The target is a Roadblock/LAMTOR2 domain-containing protein from Nitrososphaerota.

Target sequence: MSSDEITKFEQSCQKILELPKIRFVGVINNMGSKIAGNFKEGVTSFLPDKENRRMYVQLMLEYMMRKDFDEKLGSIDYIVSRRTNVTMISIPTKEYLVLISAERDANAQDIVREVNSAFTSLPDVKP

Starting minibinder sequence: NRLLELMLRFIRNAPTAADAQEYLELSDDILRYGGYGYTEAEIQEMLAPLRAMAARRKREEAAQ

Predicted structure:
């Protein structure tokens, strides 16, 4: 991936971090690695770094397994996990997964609309 | 088993042998503690091909 492409991902992540109630945004590649994004300034992660990295891999694996039903059910628009302390959102974009961590009471559909807007201008990643 | 196929793919395509080893360790943890209820014998059977791939990655990297 070129440095220009990484810069564009980071710019989109910065736009998302400006939204209310956002804690974290990350762009996750098809091997479960975060290639862009971070926590909002002043936000403390609930998990140590190693546990976050394991979670990214698990979320990507989960997404890939759920795609098995795409032929009959259609493509996944997004996945939401509402937890006691946090709302987590996974949004597929091309071969990436955009992960959002937000305050528990955040409106997931509003966030998804903003994320889709922020990432529609990005070019496809070429082989 | 779809989960095992994905785990194998992650190990096969890891950027380095060290990353492949980390994926193997995560896979082991998921199979043991992921709530699936596999017996130890089942876990070892599922891990065998994953371990073989991680070992292959380690050999290939050492030969460079």
């Amino acid at each position: 991936m070129s440095s220009d492409e990484i810069t564009k991902f980071e710019q989109s992540c910065q736009k998302i971090l400006e939204l209310p109630k956002i804690r974290f945004v990350g762009v996750i590649n098809n091997m479960g690695s975060k290639i862009a994004g971070n926590f909002k300034e002043g936000v403390t992660s609930f998990l140590p770094d190693k546990e976050n990295r394991r979670m990214y891999v698990q979320l990507m694996l989960e997404y890939m397994m759920r795609k098995d039903f795409d032929e009959k059910l259609g493509s996944i628009d997004y996945i939401v996990s509402r937890r006691t302390n946090v709302t987590m959102i996974s949004i597929p974009t091309k071969e990436y997964l955009v992960l959002i961590s937000a305050e528990r009471d955040a409106n997931a559909q509003d966030i998804v609309r903003e994320v889709n807007s922020a990432f529609t201008s990005l070019p496809d990643v070429k082989p | 088993n779809r989960l095992l196929e994905l785990m194998l793919r992650f190990i096969r395509n890891a950027p380095t042998a060290a990353d492949a080893q980390e994926y193997l360790e995560l896979s082991d943890d998921i199979l043991r503690y992921g709530g699936y209820g596999y017996t130890e014998a089942e876990i070892q059977e599922m891990l065998a091909p994953l371990r073989a791939m991680a070992a292959r990655r380690k050999r290939e990297e050492a030969a460079q």

All structures and outcomes here are computed rather than measured, so each statement about binding is a prediction drawn from a modelled interface.

Trial 1 changes the binder by Leu6→Lys and Asn13→Gly, and it ranks worse than the starting design, which remains the baseline. Leu6, on the binder's first helix, lies against target Leu61, Met64 and Met65, while Asn13 rests on target Met31. The variant has no reliable modelled pose. A charge among nonpolar side chains is a plausible cost, as is a helix-loosening glycine, but the two cannot be separated.

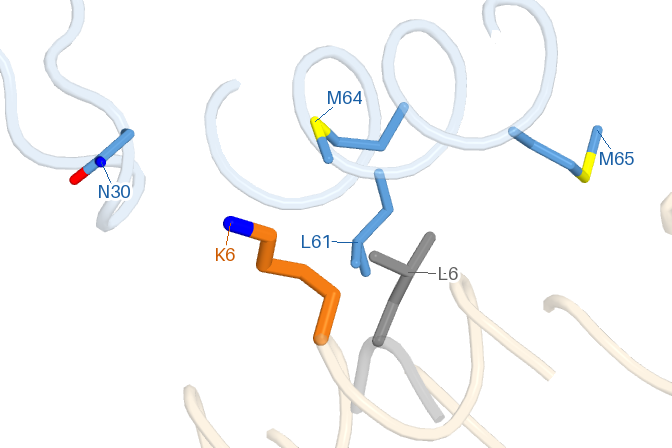
Leu6→Lys, with the old side chain in gray, the new one in orange, and target Asn30, Leu61, Met64 and Met65 in blue. Here and below, any dashes link polar atoms that lie close in one sampled model; the text follows the consensus of the predictions, so the two can differ.

Trial 2, Leu3→Tyr with Arg9→Met, is predicted to be neutral, and the baseline is kept. Leu3 originally meets target Met65, and Arg9 meets target Met64; their replacements only graze target Leu61 and Met31, respectively. Binder Leu6 also loses target Met65, but binder Met7 gains a contact with target Leu61, which may offset the losses.

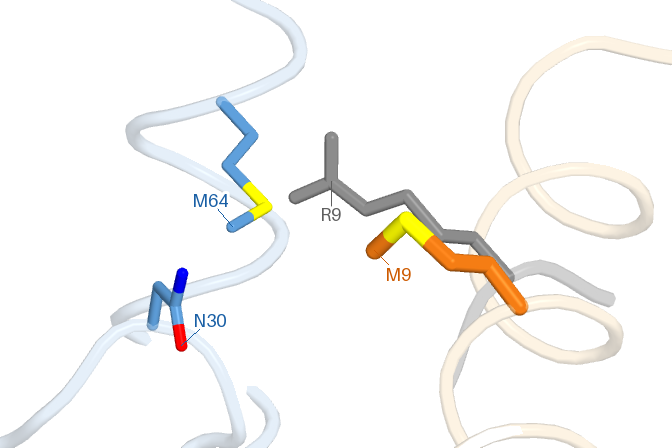
Arg9→Met, with target Asn30 and Met64.

In trial 3, Leu3→Gln and Phe10→Arg come out behind in the prediction. Phe10 sits in a nonpolar patch formed by target Met31, Val57, Leu61 and Met64, and Leu3 covers target Met65. The variant cannot be placed with confidence. Both new side chains are polar and probably suit this greasy surface poorly.

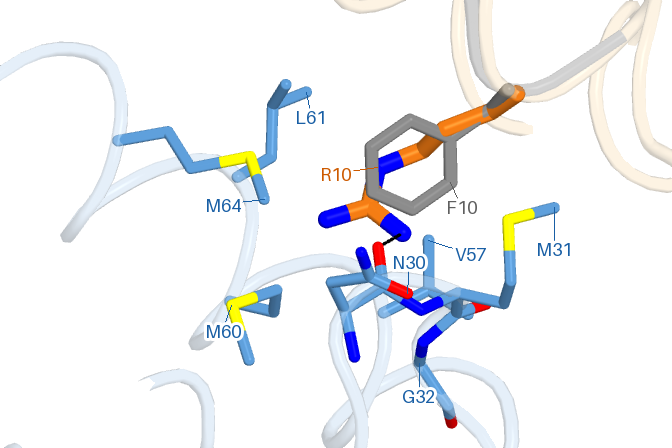
Phe10→Arg, with target residues including Met31, Val57, Leu61 and Met64.

Trial 4 combines Arg2→Asp with Asp28→Glu and ranks far better, so both changes enter the baseline. Arg2 had lain against target Met65 and formed a salt bridge with target Asp68, whereas Asp2 makes no lasting contact. Instead, binder Asn1 rests on target Met64, hydrogen-bonds to that residue's backbone, and uses its own backbone to bond with target Asp68. Binder Leu6 loses target Met65, and position 28, on the second helix, has no stable contact before or after. The rearranged N-terminus may explain the gain, although neither change is tested alone.

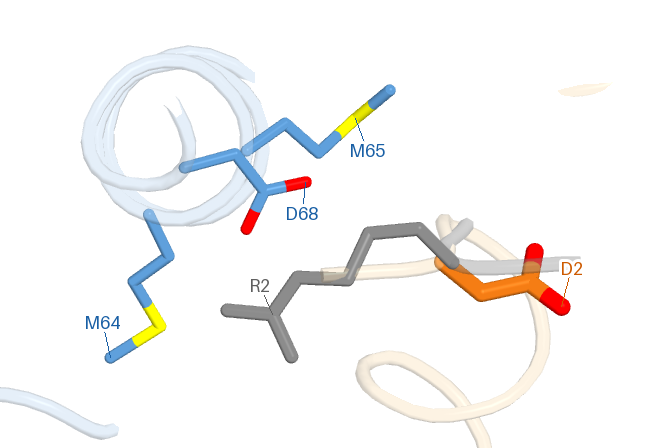
Arg2→Asp, with target Met64, Met65 and Asp68.

Trial 5, Asn1→Trp with Leu26→Gln, is predicted to be strongly damaging. In the baseline, Asn1 bonds to target Met64 and Asp68, and Leu26 on the second helix leans on target Arg53 and Arg54. No dependable pose emerges for the variant. Tryptophan may disrupt the terminal hydrogen bonds, and glutamine may be a poorer partner for the arginines' hydrocarbon stems.

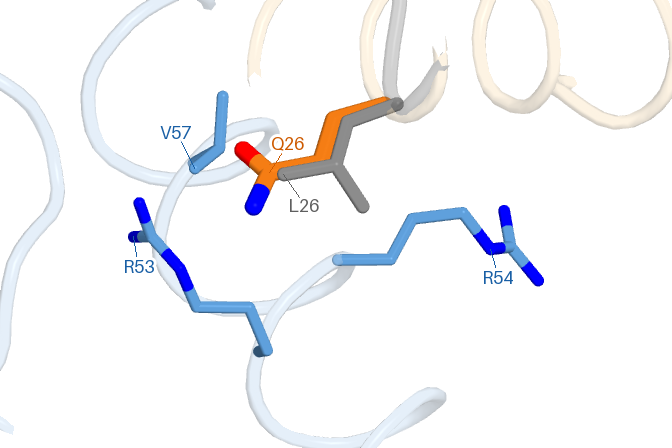
Leu26→Gln overlaid on the earlier design's pose, with target Arg53, Arg54 and Val57.

With Pro15→Lys and Ala48→Pro, trial 6 comes out ahead in the prediction and becomes the baseline. Position 15 is in a binder loop and position 48 in the third helix, and neither holds a contact with the target before or after. The only interface difference is that binder Asn1 stops packing against target Met64. The contacts do not explain the gain; an effect on the binder's own shape is possible, since proline restricts the backbone.

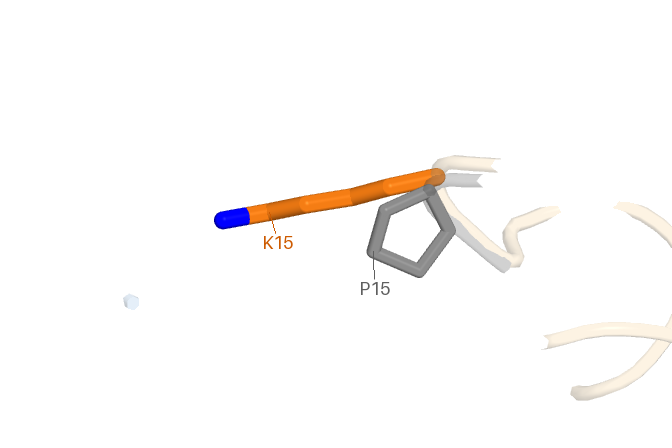
Pro15→Lys, with no target residue near enough to be drawn.

Trial 7 introduces Phe10→Lys and Ile30→Asn and ranks far worse. Phe10 fills the target's nonpolar patch, and Ile30 on the second helix lies against target Arg54, Val57 and Gln58. The variant's placement is uncertain, plausibly because both helices lose a hydrophobic anchor at once.

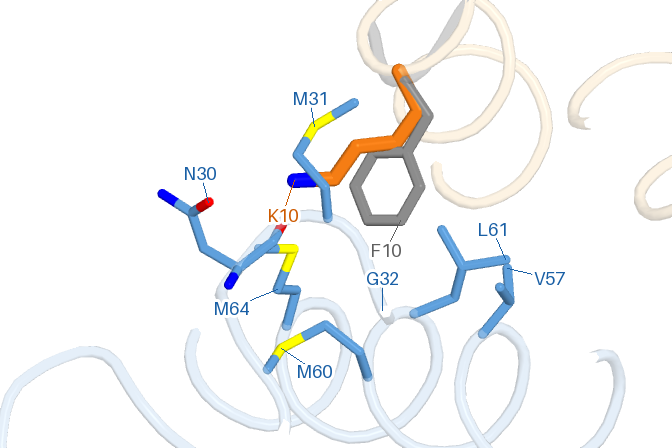
Phe10→Lys overlaid on the earlier design's pose, with target residues including Met31, Val57, Leu61 and Met64.

In trial 8, Arg9→Asp and Pro48→Ala are predicted to be highly deleterious. Neither position keeps a steady hold on the target in the baseline, and the variant has no trustworthy pose, so contacts offer no explanation. The charge reversal on the first helix could matter, as could undoing part of trial 6.

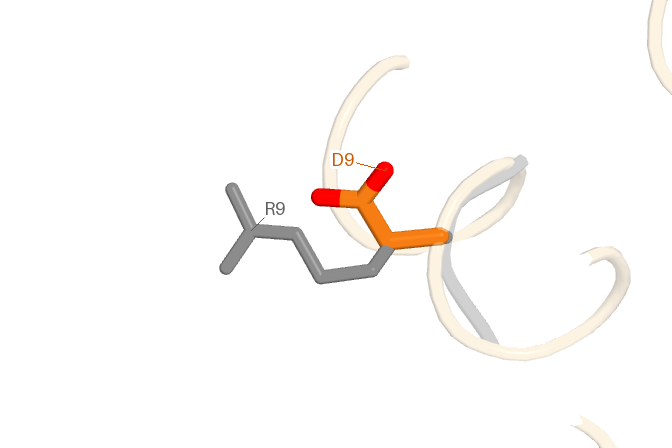
Arg9→Asp overlaid on the earlier design's pose, with no target residue near enough to be drawn.

Trial 9 pairs Leu3→Trp with Phe10→Met and falls far behind in the prediction. Trp3 keeps leucine's contacts with target Leu61 and Met65 and adds target Glu62. Met10 still reaches target Met31, Val57 and Leu61 but misses Met64. Elsewhere, binder Asn1 and Gly34 lose their hydrogen bonds to target Met64 and Gln58, respectively, and binder Leu26 leaves target Arg53. Nonpolar character alone appears insufficient: a bulkier residue at position 3 or a more flexible one at position 10 may shift the whole fit.

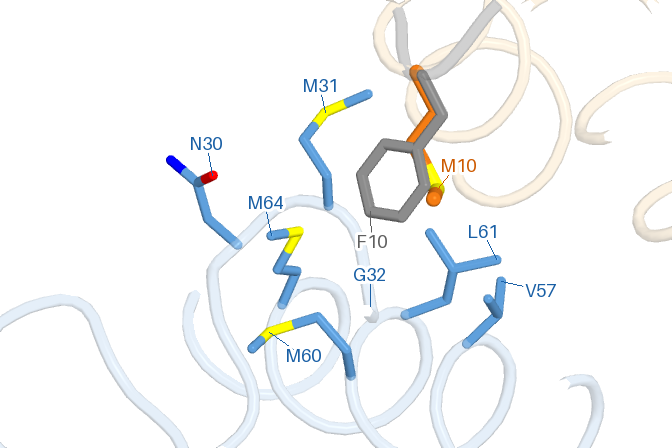
Phe10→Met, with target residues including Met31, Val57, Leu61 and Met64.

Leu3→Phe and Glu22→Trp, in trial 10, rank far worse. Phe3 only brushes target Leu61 and Met65, where leucine sat closely. On the second helix, Trp22 trades a salt bridge with target Arg53 for packing against target Arg53, Arg54 and Val57. Binder Leu26 moves from target Arg53 to Val57, and binder Asp29 pairs with target Arg54, but binder Ile30 loses target Arg54 and Val57. The new contacts apparently do not make up for those displaced.

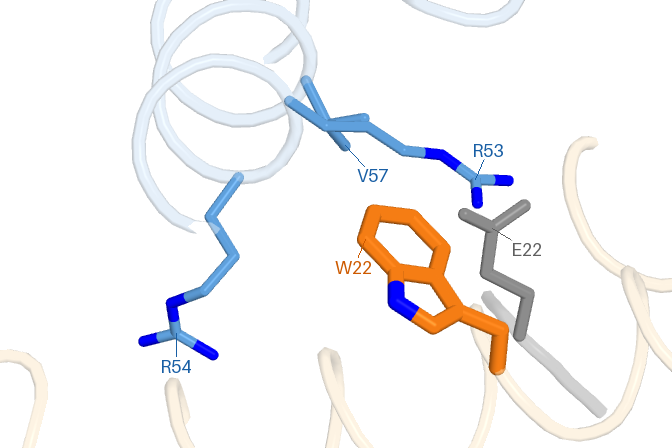
Glu22→Trp, with target Arg53, Arg54 and Val57.

Trial 11, Phe10→Asp with Leu26→Glu, is predicted to be severely damaging. The variant finds no well-defined pose. Aspartate would put a short, charged group where the ring covered the target's nonpolar patch. Glutamate might in principle pair with target Arg53 or Arg54, which Leu26 contacts, but any such attraction fails to rescue the combination.

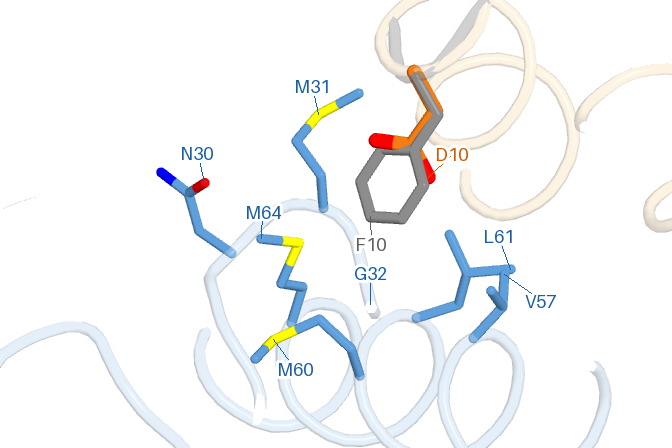
Phe10→Asp overlaid on the earlier design's pose, with target residues including Met31, Val57, Leu61 and Met64.

Trial 12 makes the changes Ile30→Val and Gly34→Lys, and it comes out far behind in the prediction. Ile30 spans target Arg54, Val57 and Gln58, and the backbone of Gly34, in the following loop, hydrogen-bonds to the same glutamine. Without a reliable pose, the new contacts are unknown. Valine may be too short, or the loop may need a backbone shape that glycine adopts more easily than lysine.

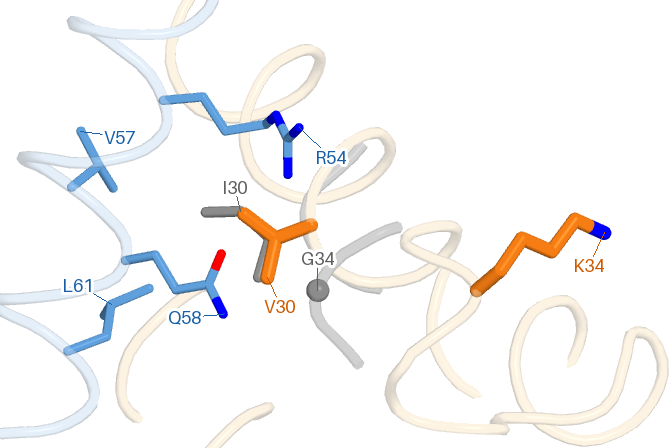
Ile30→Val and Gly34→Lys overlaid on the earlier design's pose, with target Arg54, Val57, Gln58 and Leu61.

In trial 13, Leu3→Met and Met7→Leu rank far worse. Met3 retains target Met65 but loses Leu61, while Leu7 touches target Leu61 as methionine did. Binder Ile30 now also reaches that leucine, and binder Gly34 loses its bond to target Gln58. The swap leaves the first helix's composition intact, suggesting that side-chain shape at each site matters, though the contact differences are modest for so large a drop.

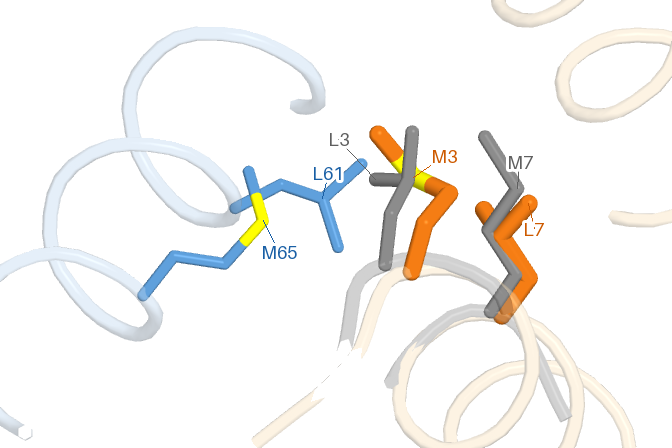
Leu3→Met and Met7→Leu, with target Leu61 and Met65.

Trial 14 joins Leu3→Phe to Tyr23→Met and is predicted to be strongly deleterious. Here Phe3 keeps both target Leu61 and Met65. Tyr23, on the second helix, had rested on target Met31 and hydrogen-bonded to its backbone; Met23 has no hydroxyl and meets target Val57 instead. Binder Tyr36 gains packing against target Gln58, but the backbone bonds from binder Asn1 to target Asp68 and from binder Gly34 to target Gln58 disappear. Lost hydrogen bonds are a likely cost, with either change possibly responsible.

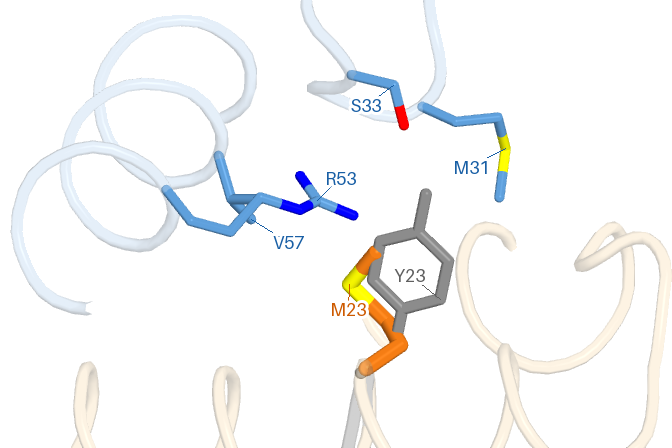
Tyr23→Met, with target Met31, Ser33, Arg53 and Val57.

Glu22→Asp and Tyr33→Ser put trial 15 behind in the prediction. Asp22 preserves the salt bridge with target Arg53, and Ser33, like tyrosine, only skims target Arg54. The contacts therefore leave the result unexplained, although both new residues generally favor helices less than those they replace.

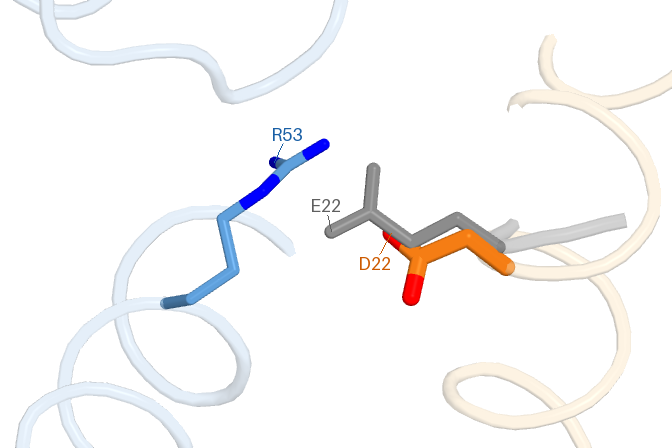
Glu22→Asp, with target Arg53.

Trial 16, Asp2→Arg with Tyr33→Glu, is predicted to be tolerated, ranking about level with the baseline, which is kept. Arg2 regains its salt bridge with target Asp68, and Glu33 turns a glancing contact with target Arg54 into another salt bridge. Meanwhile, binder Asn1 loses its bond to target Met64 and its backbone bond to target Asp68, and binder Ile30 loses target Val57. Gains and losses may cancel. Together with trial 4, this suggests that binder positions 1 and 2 offer alternative ways to engage target Asp68.

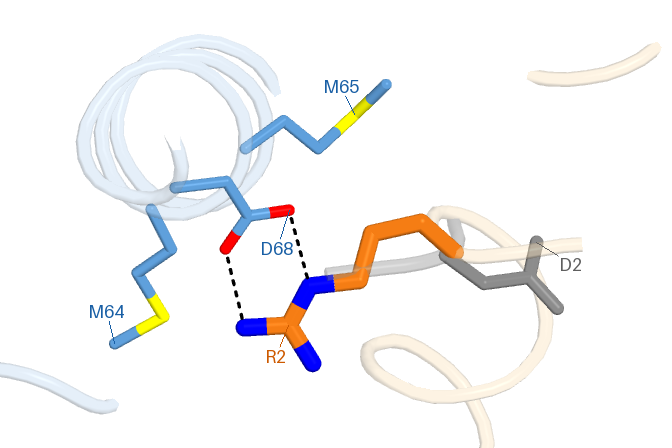
Asp2→Arg, with target Met64, Met65 and Asp68.

In trial 17, Leu26→Gln and Ile30→Asn rank far worse. The original residues lie a helical turn apart and together cover target Arg53, Arg54, Val57 and Gln58. With amides in their place, the binder has no convincing pose. Although this part of the target carries polar groups, it seems to favor nonpolar packing against its valine and side-chain stems.

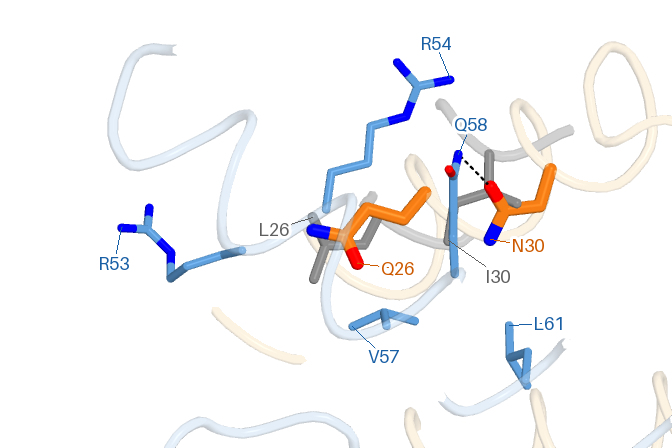
Ile30→Asn and Leu26→Gln, with target Arg53, Arg54, Val57, Gln58 and Leu61.

Trial 18 applies Phe10→Trp and Ile30→Gln, a pair predicted to be very damaging. The variant cannot be positioned reliably. Tryptophan remains aromatic but may be too large for phenylalanine's place among target Met31, Val57, Leu61 and Met64. Glutamine brings a polar group to isoleucine's site beside target Val57 and could equally account for the decline.

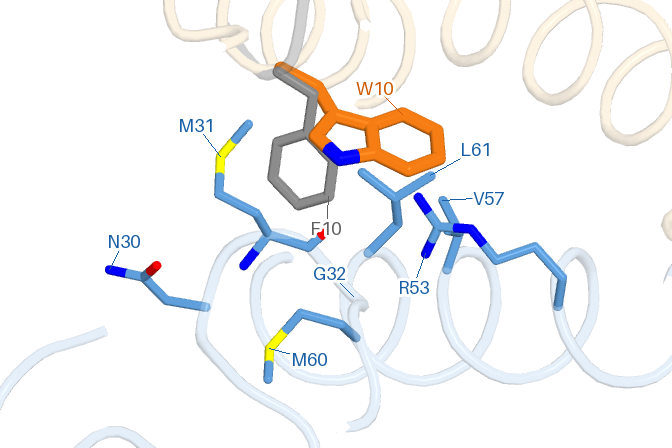
Phe10→Trp overlaid on the earlier design's pose, with target residues including Met31, Val57, Met60 and Leu61.

With Ile30→Trp and Tyr36→Leu, trial 19 comes out far behind in the prediction. Tyr36, in the loop after the second helix, hydrogen-bonds to target Gln58 and Glu62, which a leucine side chain cannot do. Tryptophan may also crowd the site that Ile30 occupies against target Arg54, Val57 and Gln58. The variant's pose is too uncertain to distinguish these explanations.

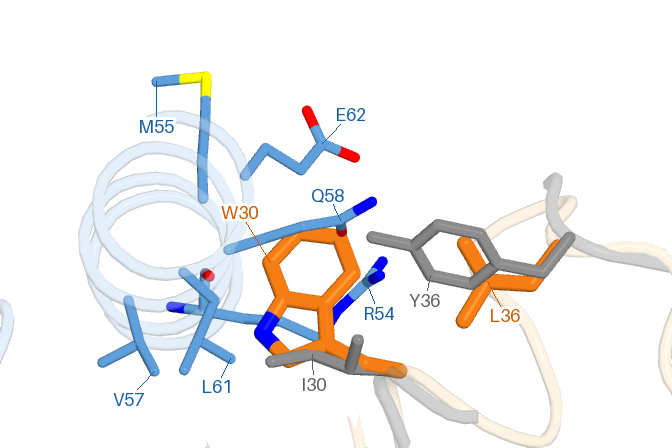
Ile30→Trp and Tyr36→Leu overlaid on the earlier design's pose, with target residues including Arg54, Val57, Gln58 and Glu62.

The best design overall is the baseline from trial 6, carrying Arg2→Asp, Pro15→Lys, Asp28→Glu and Ala48→Pro. It ranks far better than the starting design, and its interface is predicted with confidence.

Final sequence: NDLLELMLRFIRNAKTAADAQEYLELSEDILRYGGYGYTEAEIQEMLPPLRAMAARRKREEAAQ

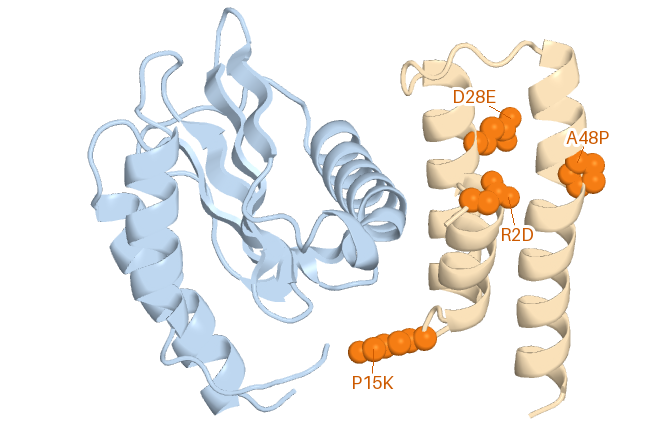
The whole final complex, with the target in pale blue, the binder in pale orange, and side chains that differ from the start as orange spheres.

Against this target, the predictions favor a closely fitted nonpolar face edged by hydrogen bonds. On the binder's first helix, Phe10 occupies the patch of target Met31, Val57, Leu61 and Met64, while Leu3, Leu6 and Met7 together cover target Leu61, Met64 and Met65. On the second helix, the aliphatic Leu26 and Ile30 cover target Arg53, Arg54, Val57 and Gln58. Around this core, the favored arrangement has binder Asn1 bonding to target Met64 and Asp68, Glu22 pairing with target Arg53, Tyr23 bonding to the backbone of target Met31, Gly34 to target Gln58, and Tyr36 to target Gln58 and Glu62.

The predictions disfavor polar or charged residues at binder positions 6, 10, 26 and 30, and even variants with nonpolar replacements for Phe10 or Ile30 rank far worse, as do those lacking Tyr23, Gly34 or Tyr36. Because every trial changes two residues, these preferences are inferences about individual positions. None of the four retained substitutions holds a steady contact with the target, so the predictions favor preserving the core and varying its surroundings, with the caution from trial 8 that changes there can also be costly.